Researcher: A helical asparagine, with hydrophobic side chains nearby, marks this site on a DUF2922 domain-containing protein from Clostridium. The binder is a nanobody, numbered sequentially rather than by an antibody scheme.

Target: MATTTTIVMSFKDPVEKTFKLSVRDVNPEINEDNINALMDNIVANNVIETEYGALASKEKAEVIVKEVTEVNLV

Starting binder: QVQLVESGGGLVQVGGSLRLSCVVSGSVSNIIGIGWYRQAPGKRREMVADIYFEDLILYAGSVKGRFTISRDNAKKTSYLQMNNVKPEDTGVYYCRLFTKNSYWGQGTQVTVSS

This is the structural model for those sequences.
Amino acid sequence: MATTTTIVMSFKDPVEKTFKLSVRDVNPEINEDNINALMDNIVANNVIETEYGALASKEKAEVIVKEVTEVNLV
Amino acid sequence: QVQLVESGGGLVQVGGSLRLSCVVSGSVSNIIGIGWYRQAPGKRREMVADIYFEDLILYAGSVKGRFTISRDNAKKTSYLQMNNVKPEDTGVYYCRLFTKNSYWGQGTQVTVSS
Repeated sequence: MATTTTIVMSFKDPVEKTFKLSVRDVNPEINEDNINALMDNIVANNVIETEYGALASKEKAEVIVKEVTEVNLV
Repeated sequence: QVQLVESGGGLVQVGGSLRLSCVVSGSVSNIIGIGWYRQAPGKRREMVADIYFEDLILYAGSVKGRFTISRDNAKKTSYLQMNNVKPEDTGVYYCRLFTKNSYWGQGTQVTVSS
């Protein structure tokens, strides 16, 4: 059984269009405060721009946990 | 107790290269990432490059294509390779460890001269 954790972060650009950014294989102990701090840092530093300008605000974040169980084949 | 120690700063000619290192000692949980920030005299501290988690790397537009951030997890060290440096790259370079809060090093001076 293998488990992976992905964070999907959604932001709004200046025209209220959604931009999504995913990070795979994160520490499953990641918490809400860490995700908020990361998203705040991304917005504050204006390092991501869409065709309409720099990301304006955070919208939502989702934590996706994937569990893979191998089936023994004979 | 977390300490960040930057090294590798100094004088570099325009168009030259320099490699900065940041060694992290001590322990801290729930690390989001590590990055490099810089501050010129009389200006605000600005982001240069961040590595979030394992492999999300973001660069400031002014350094993209010229600087490369990397890390060696075994040595708990982050590197900033600065290539094709310009006068506007002059400043104090700070290592930042991201958690819920931030930990900062004391900085290393980089001076670009012609």

How do they meet?

Modeller: Every structure and outcome here is computed from a predicted interface, not measured. That asparagine, the target's Asn41, hydrogen-bonds with binder Tyr37, Asp50, Tyr52 and Arg96. The binder's CDR2 covers a hydrophobic surface, and its Lys100 forms a salt bridge with target Asp33. Each variant carries substitutions in the binder and is compared with the reference, the best design so far.

Researcher: Would you expect p.Ile32Leu, p.Tyr59Ala and p.Thr99Asn together to destabilise the complex?

Modeller: No, predicted stability stays about the same, and the reference stands. In CDR1, leucine rests against target Asn34 and Leu38 just as isoleucine does. Binder Tyr59 only grazes target Val47, and Thr99 only grazes target Asn34 and Ala37, so they probably have little to lose. Binder Tyr37 gives up its hydrogen bond to Asn41 without an evident net cost.

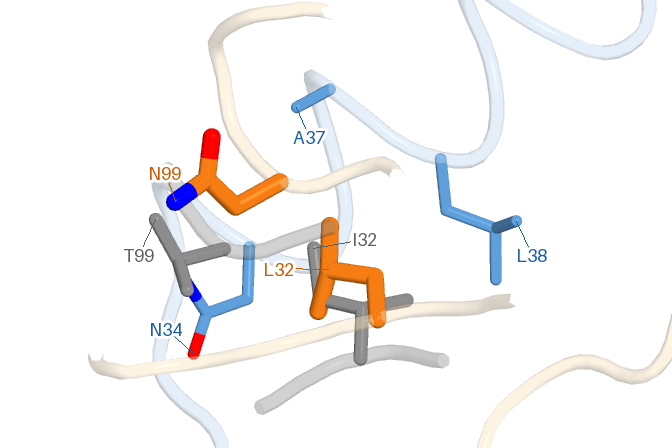
Binder p.Ile32Leu and p.Thr99Asn near target Asn34, Ala37 and Leu38, with old side chains gray, new ones orange and target residues blue. In every panel, a dashed line is a polar contact in that particular model; the discussion ignores those that don't recur across predictions.

Researcher: Does p.Tyr52Arg enhance binding?

Modeller: No, it is predicted to reduce binding, so it is not kept. In CDR2, Tyr52 lies against target Leu38 and Ile42 while hydrogen-bonding to Asn41. The variant has no reliable placement, but I infer that a flexible, charged arginine is a poor replacement for a ring on that hydrophobic surface.

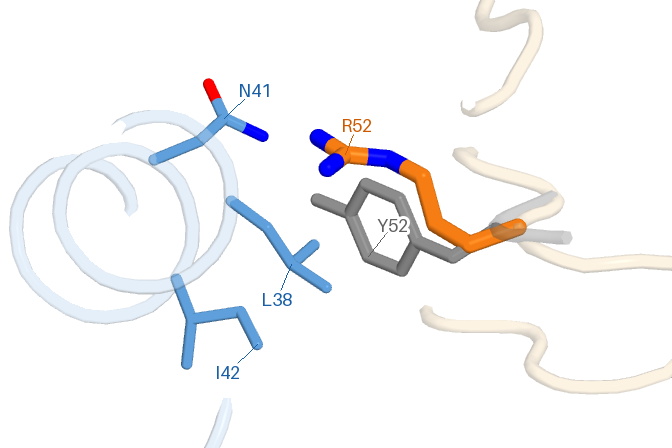
Binder p.Tyr52Arg, overlaid on the reference pose, with target Leu38, Asn41 and Ile42.

Researcher: With p.Asn30Ser, p.Phe53Arg and p.Leu58Trp, is the binder stronger or weaker than the reference?

Modeller: Weaker, by prediction, and the set is dropped. Binder Asn30 is peripheral, Leu58 meets target Ile42, Val47 and Ile48, and Phe53 nestles among target Ile7, Val23, Val26, Ile30 and Leu38. Burying a charge there is a plausible problem, but simultaneous changes and an uncertain pose prevent assigning blame.

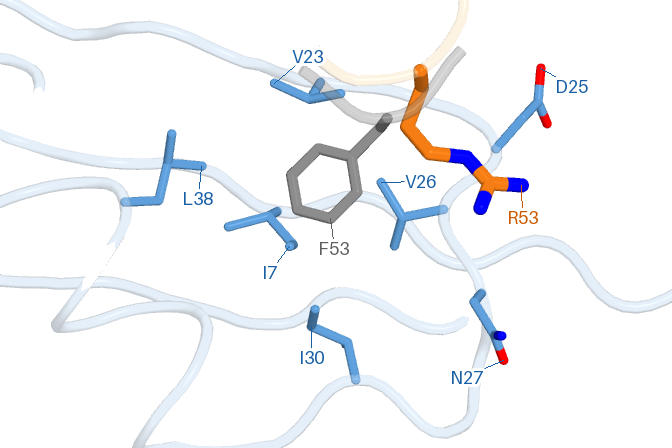
Binder p.Phe53Arg, overlaid on the reference pose, among target Ile7, Val23, Val26, Ile30 and Leu38.

Researcher: Characterise the outcome of p.Ile32Leu, p.Tyr52Phe and p.Glu54Gly.

Modeller: Predicted binding is impaired, and the reference stays. No dependable pose emerges. Leu32 appeared earlier in a neutral combination, and Glu54 only brushes target Asp25. Phenylalanine lacks the hydroxyl that tyrosine can offer target Asn41, while glycine may loosen CDR2; either could contribute.

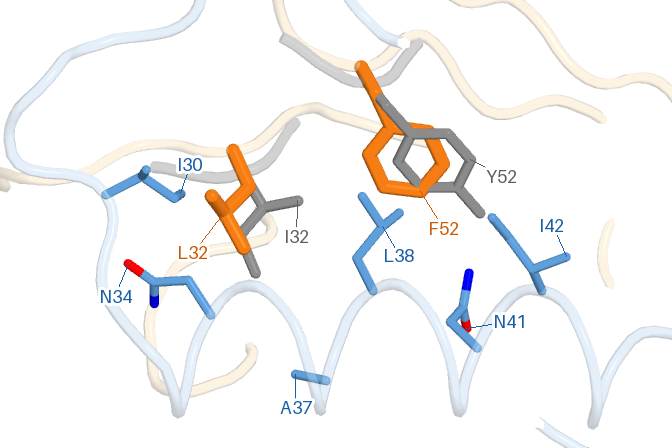
Binder p.Ile32Leu and p.Tyr52Phe, overlaid on the reference pose, with target Asn34, Leu38, Asn41 and Ile42.

Researcher: Would you expect p.Leu58Tyr to destabilise the complex?

Modeller: No, the complex is predicted to be stabilised, and this becomes the reference. Tyrosine keeps leucine's contacts with target Val47 and Ile48, though not Ile42, and binder Tyr52 now reaches Val47 too. Binder Met47 loses target Asn45, and Phe53 loses target Ile30. The gain may reflect a better fit of the rings around the target's Val47 loop.

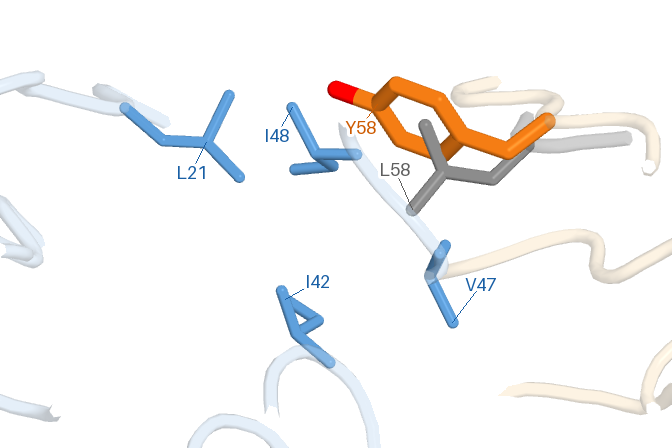
Binder p.Leu58Tyr with target Leu21, Ile42, Val47 and Ile48.

Researcher: Does p.Ile31Val enhance binding?

Modeller: No, predicted binding is essentially unaltered, so Ile31 stays. Neither side chain at this CDR1 position makes lasting contact with the target, which probably explains why removing a carbon matters so little.

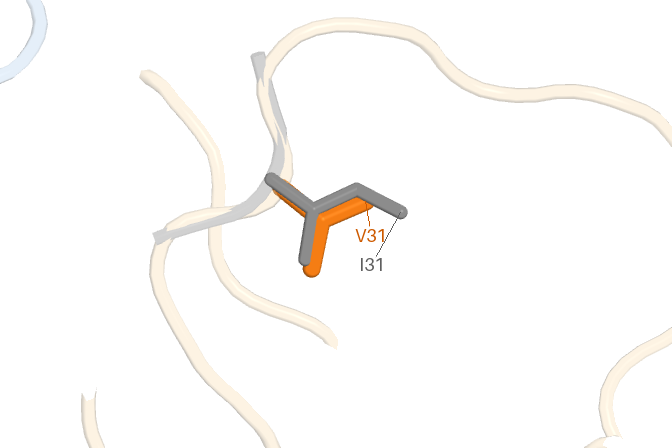
Binder p.Ile31Val, with no target residue close enough to be drawn.

Researcher: Do p.Asn30Ser, p.Phe98Leu and p.Asn101Asp make a stronger binder or a weaker one?

Modeller: A stronger one, by prediction, and all three enter the reference. In CDR3, Phe98 rests on target Asn41, whereas leucine also reaches Ala37 and Leu38, perhaps because a smaller, branched side chain fits the helix more closely. Binder Phe53 regains target Ile30. Ser30 only skims target Glu29, against which Asn30 was packed, and position 101 stays out of steady contact. Leu98 is an attractive explanation, but it is not tested alone.

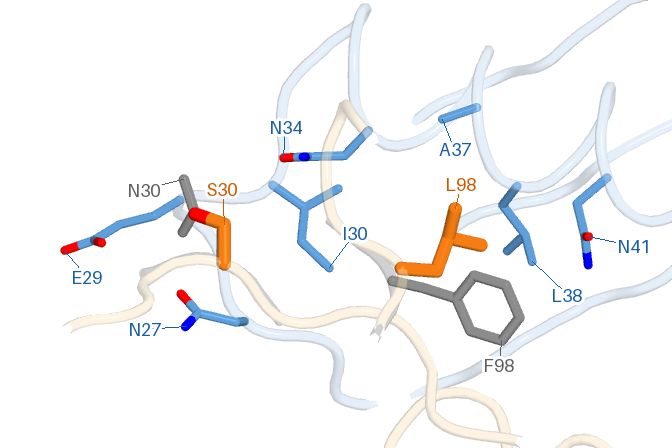
Binder p.Phe98Leu and p.Asn30Ser with target Glu29, Asn34, Ala37, Leu38 and Asn41.

Researcher: Characterise the outcome of p.Tyr58Leu with p.Lys100Tyr.

Modeller: Predicted binding is severely impaired, and both are discarded. The binder can no longer be placed with confidence. One substitution reverses the earlier gain beside target Val47 and Ile48; the other removes a positive charge from CDR3 beside target Asp33. This pair cannot separate their effects.

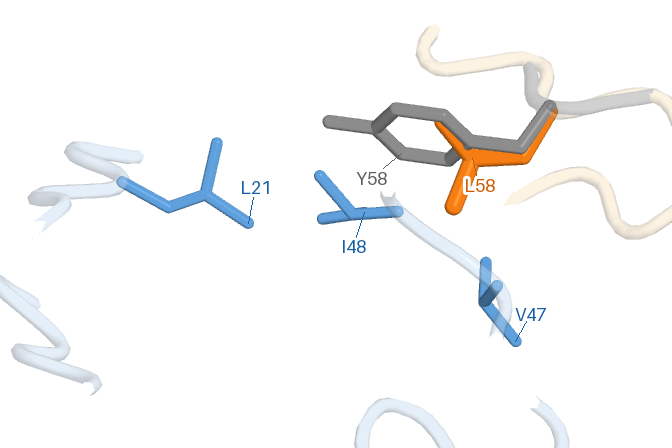
Binder p.Tyr58Leu, overlaid on the reference pose, with target Leu21, Val47 and Ile48.

Researcher: Would you expect p.Ile32Asn with p.Tyr58Trp to destabilise the complex?

Modeller: Yes, the prediction is a large destabilisation, so the reference holds. Asn32 touches target Ile30 and hydrogen-bonds to Asn34, but leaves Leu38. Trp58 keeps target Val47 and Ile48, adds Ile42 and hydrogen-bonds to the Val47 backbone. Binder Asp50 gains a hydrogen bond to target Asn45, and Met47 shifts from target Val47 to Asn45, while Tyr37 loses both Asn41 and Asn45. Lost hydrophobic packing or a bulky ring shifting the interface could be responsible. New hydrogen bonds do not guarantee a better design.

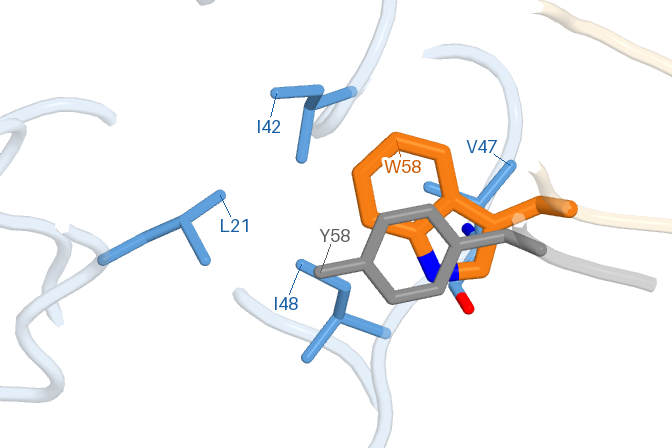
Binder p.Tyr58Trp with target Leu21, Ile42, Val47 and Ile48.

Researcher: Does p.Ile32Gly with p.Lys100Asn enhance binding?

Modeller: No, predicted binding falls sharply, and neither is kept. The pose is unresolved. Glycine removes the side chain that covers target Asn34 and Leu38, and asparagine offers Asp33 neither lysine's reach nor its charge. Both losses could matter.

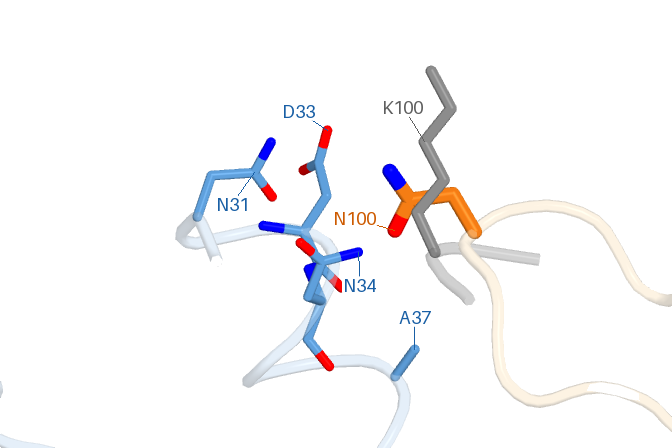
Binder p.Lys100Asn, overlaid on the reference pose, with target Asn31, Asp33, Asn34 and Ala37.

Researcher: Is p.Lys100Tyr alone a stronger binder than the reference, or a weaker one?

Modeller: A much weaker one in the prediction, so Lys100 stays. No trustworthy pose remains, and this substitution could by itself account for the earlier loss alongside p.Tyr58Leu. In the reference, lysine lies against target Asp33, although without the starting salt bridge. A long, flexible, positive side chain probably suits that acidic spot better than a neutral ring.

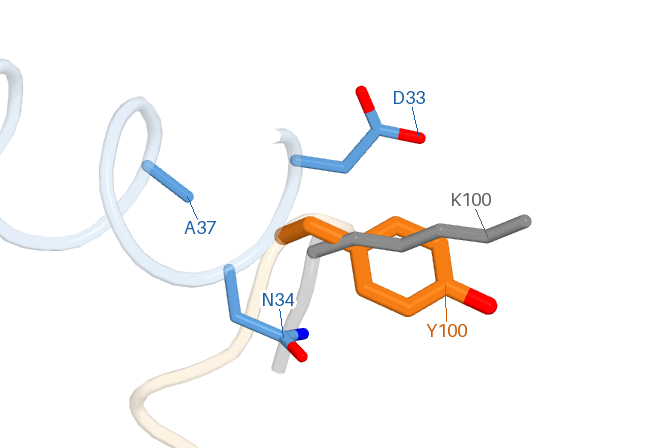
Binder p.Lys100Tyr, overlaid on the reference pose, with target Asp33, Asn34 and Ala37.

Researcher: Characterise the outcome of p.Ser30Asn with p.Glu54Lys.

Modeller: Predicted binding improves, and the pair joins the reference. Restored Asn30 sits against target Glu29, which serine only skims. Neither glutamate nor lysine at binder position 54 holds a steady contact. The charge reversal might suit the acidic target at longer range, but the contacts do not show that, and neither substitution can take sole credit.

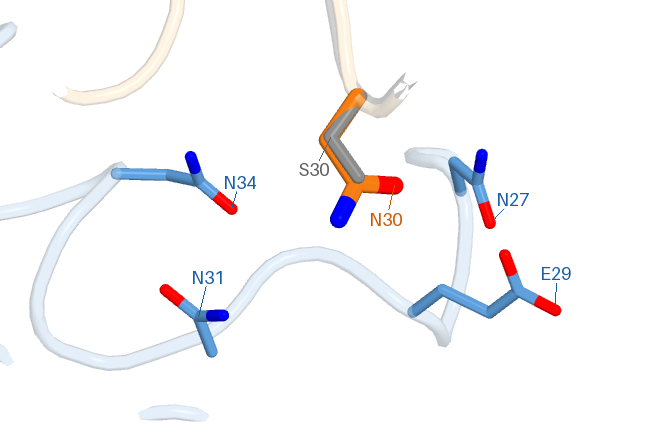
Binder p.Ser30Asn with target Asn27, Glu29, Asn31 and Asn34.

Researcher: Would you expect p.Asn30Ser, p.Tyr52Phe and p.Lys100Tyr together to destabilise the complex?

Modeller: Yes, greatly, according to the prediction, and the reference is unchanged. The binder has no convincing placement. The substitutions affect its contact with target Glu29, its Tyr52 hydrogen bond to Asn41 and its contact with Asp33. Since p.Lys100Tyr is so damaging alone, this says little about the other two.

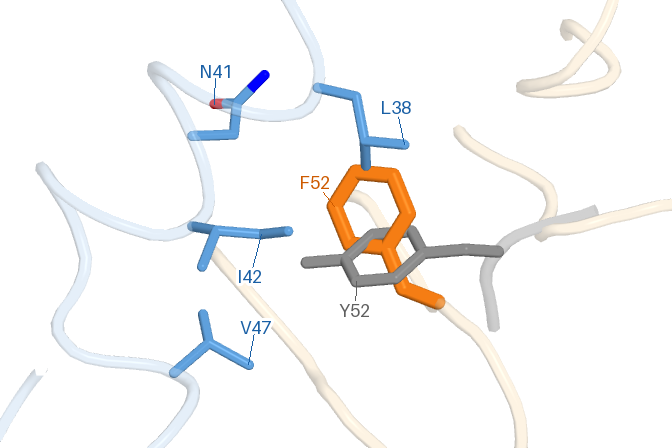
Binder p.Tyr52Phe with target Leu38, Asn41, Ile42 and Val47.

Researcher: Does p.Tyr52Asp with p.Leu98Ile enhance binding?

Modeller: No, it is predicted to weaken binding greatly, and the pair is set aside. The pose is too uncertain to read. Aspartate would put a short, charged group where the ring covers target Leu38, Ile42 and Val47. Isoleucine branches nearer the backbone than leucine and may fit Leu38 and Asn41 differently. I suspect the aspartate more, on chemical grounds.

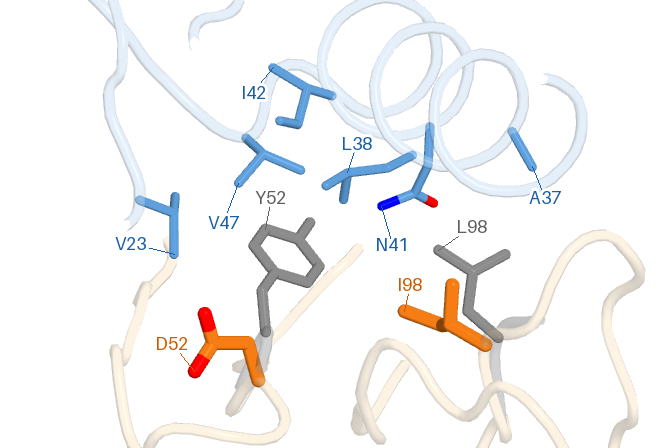
Binder p.Tyr52Asp and p.Leu98Ile, overlaid on the reference pose, with target Ala37, Leu38, Asn41, Ile42 and Val47.

Researcher: Does p.Ile32Arg give a stronger binder or a weaker one?

Modeller: A far weaker one is predicted, so Ile32 remains. Isoleucine now fits against target Ile30, Asn34 and Leu38, while the arginine variant finds no reliable pose. The position seems to need a compact hydrophobic side chain, consistent with leucine appearing in a neutral combination, and asparagine and glycine only in unfavourable ones.

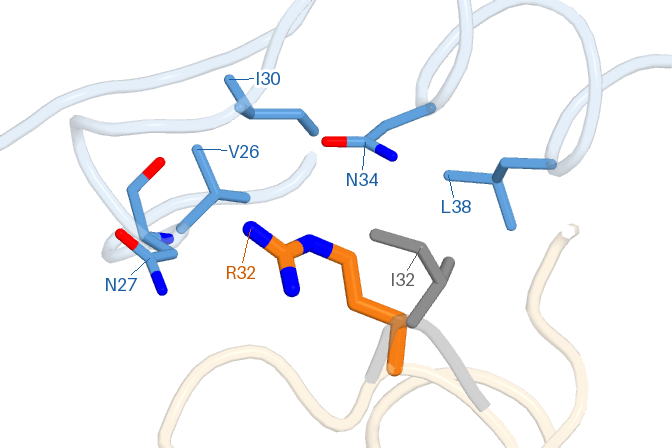
Binder p.Ile32Arg with target Val26, Ile30, Asn34 and Leu38.

Researcher: Characterise the outcome of p.Tyr52Trp.

Modeller: Predicted binding is heavily impaired, and Tyr52 is retained. Again the pose is uncertain. Tryptophan is aromatic, but it is larger and places its hydrogen-bond donor differently. Every replacement tried here appears in a poorer variant, which suggests that tyrosine's shape and hydroxyl together suit target Leu38, Ile42, Val47 and Asn41.

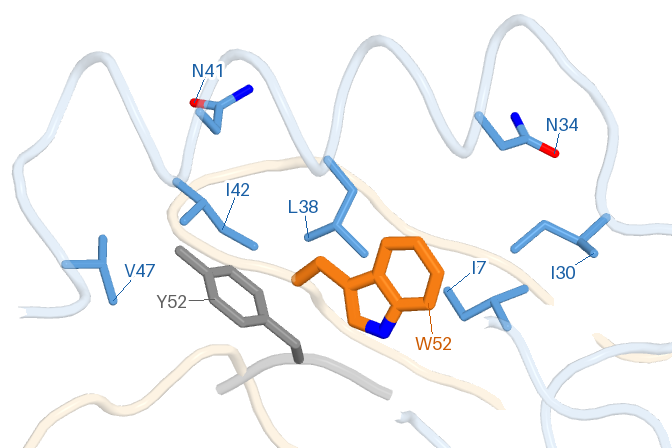
Binder p.Tyr52Trp with target Leu38, Asn41, Ile42 and Val47.

Researcher: Which design is best overall?

Modeller: The one carrying p.Glu54Lys, p.Leu58Tyr, p.Phe98Leu and p.Asn101Asp, with Asn30 restored. Its interface is confidently modelled, and its predicted binding is far better than the starting design's.

Final binder: QVQLVESGGGLVQVGGSLRLSCVVSGSVSNIIGIGWYRQAPGKRREMVADIYFKDLIYYAGSVKGRFTISRDNAKKTSYLQMNNVKPEDTGVYYCRLLTKDSYWGQGTQVTVSS

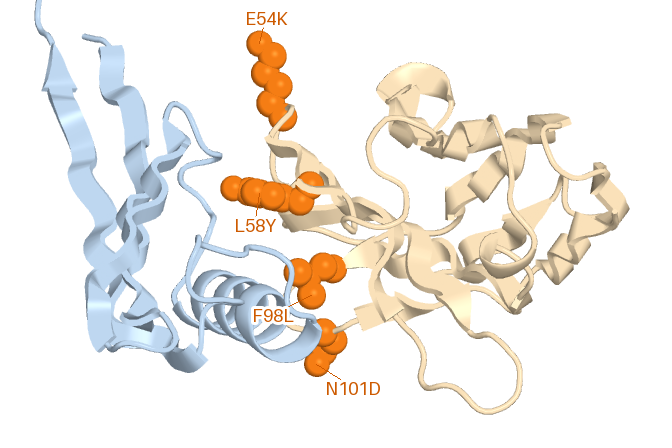
The final complex, with the target pale blue, the binder pale orange and side chains that differ from the start as orange spheres.

Researcher: What does this target want from a binder?

Modeller: The predictions favour polar partners for target Asn41, supplied by binder Tyr37, Asp50, Tyr52 and Arg96, with close hydrophobic packing nearby. Single substitutions give the clearest support to binder Ile32 against target Leu38, Tyr52 spanning Asn41 and its hydrophobic neighbours, Tyr58 on Val47 and Ile48, and Lys100 beside Asp33. Binder Phe53 in the hydrophobic patch, Leu98 against the helix and Asn30 on target Glu29 have support only from combinations and contacts, and Lys54 and Asp101 have no demonstrated role. The predictions argue against charge at binder positions 32 and 52, and probably 53, against a larger ring at 52, and against trading Lys100 for an aromatic side chain.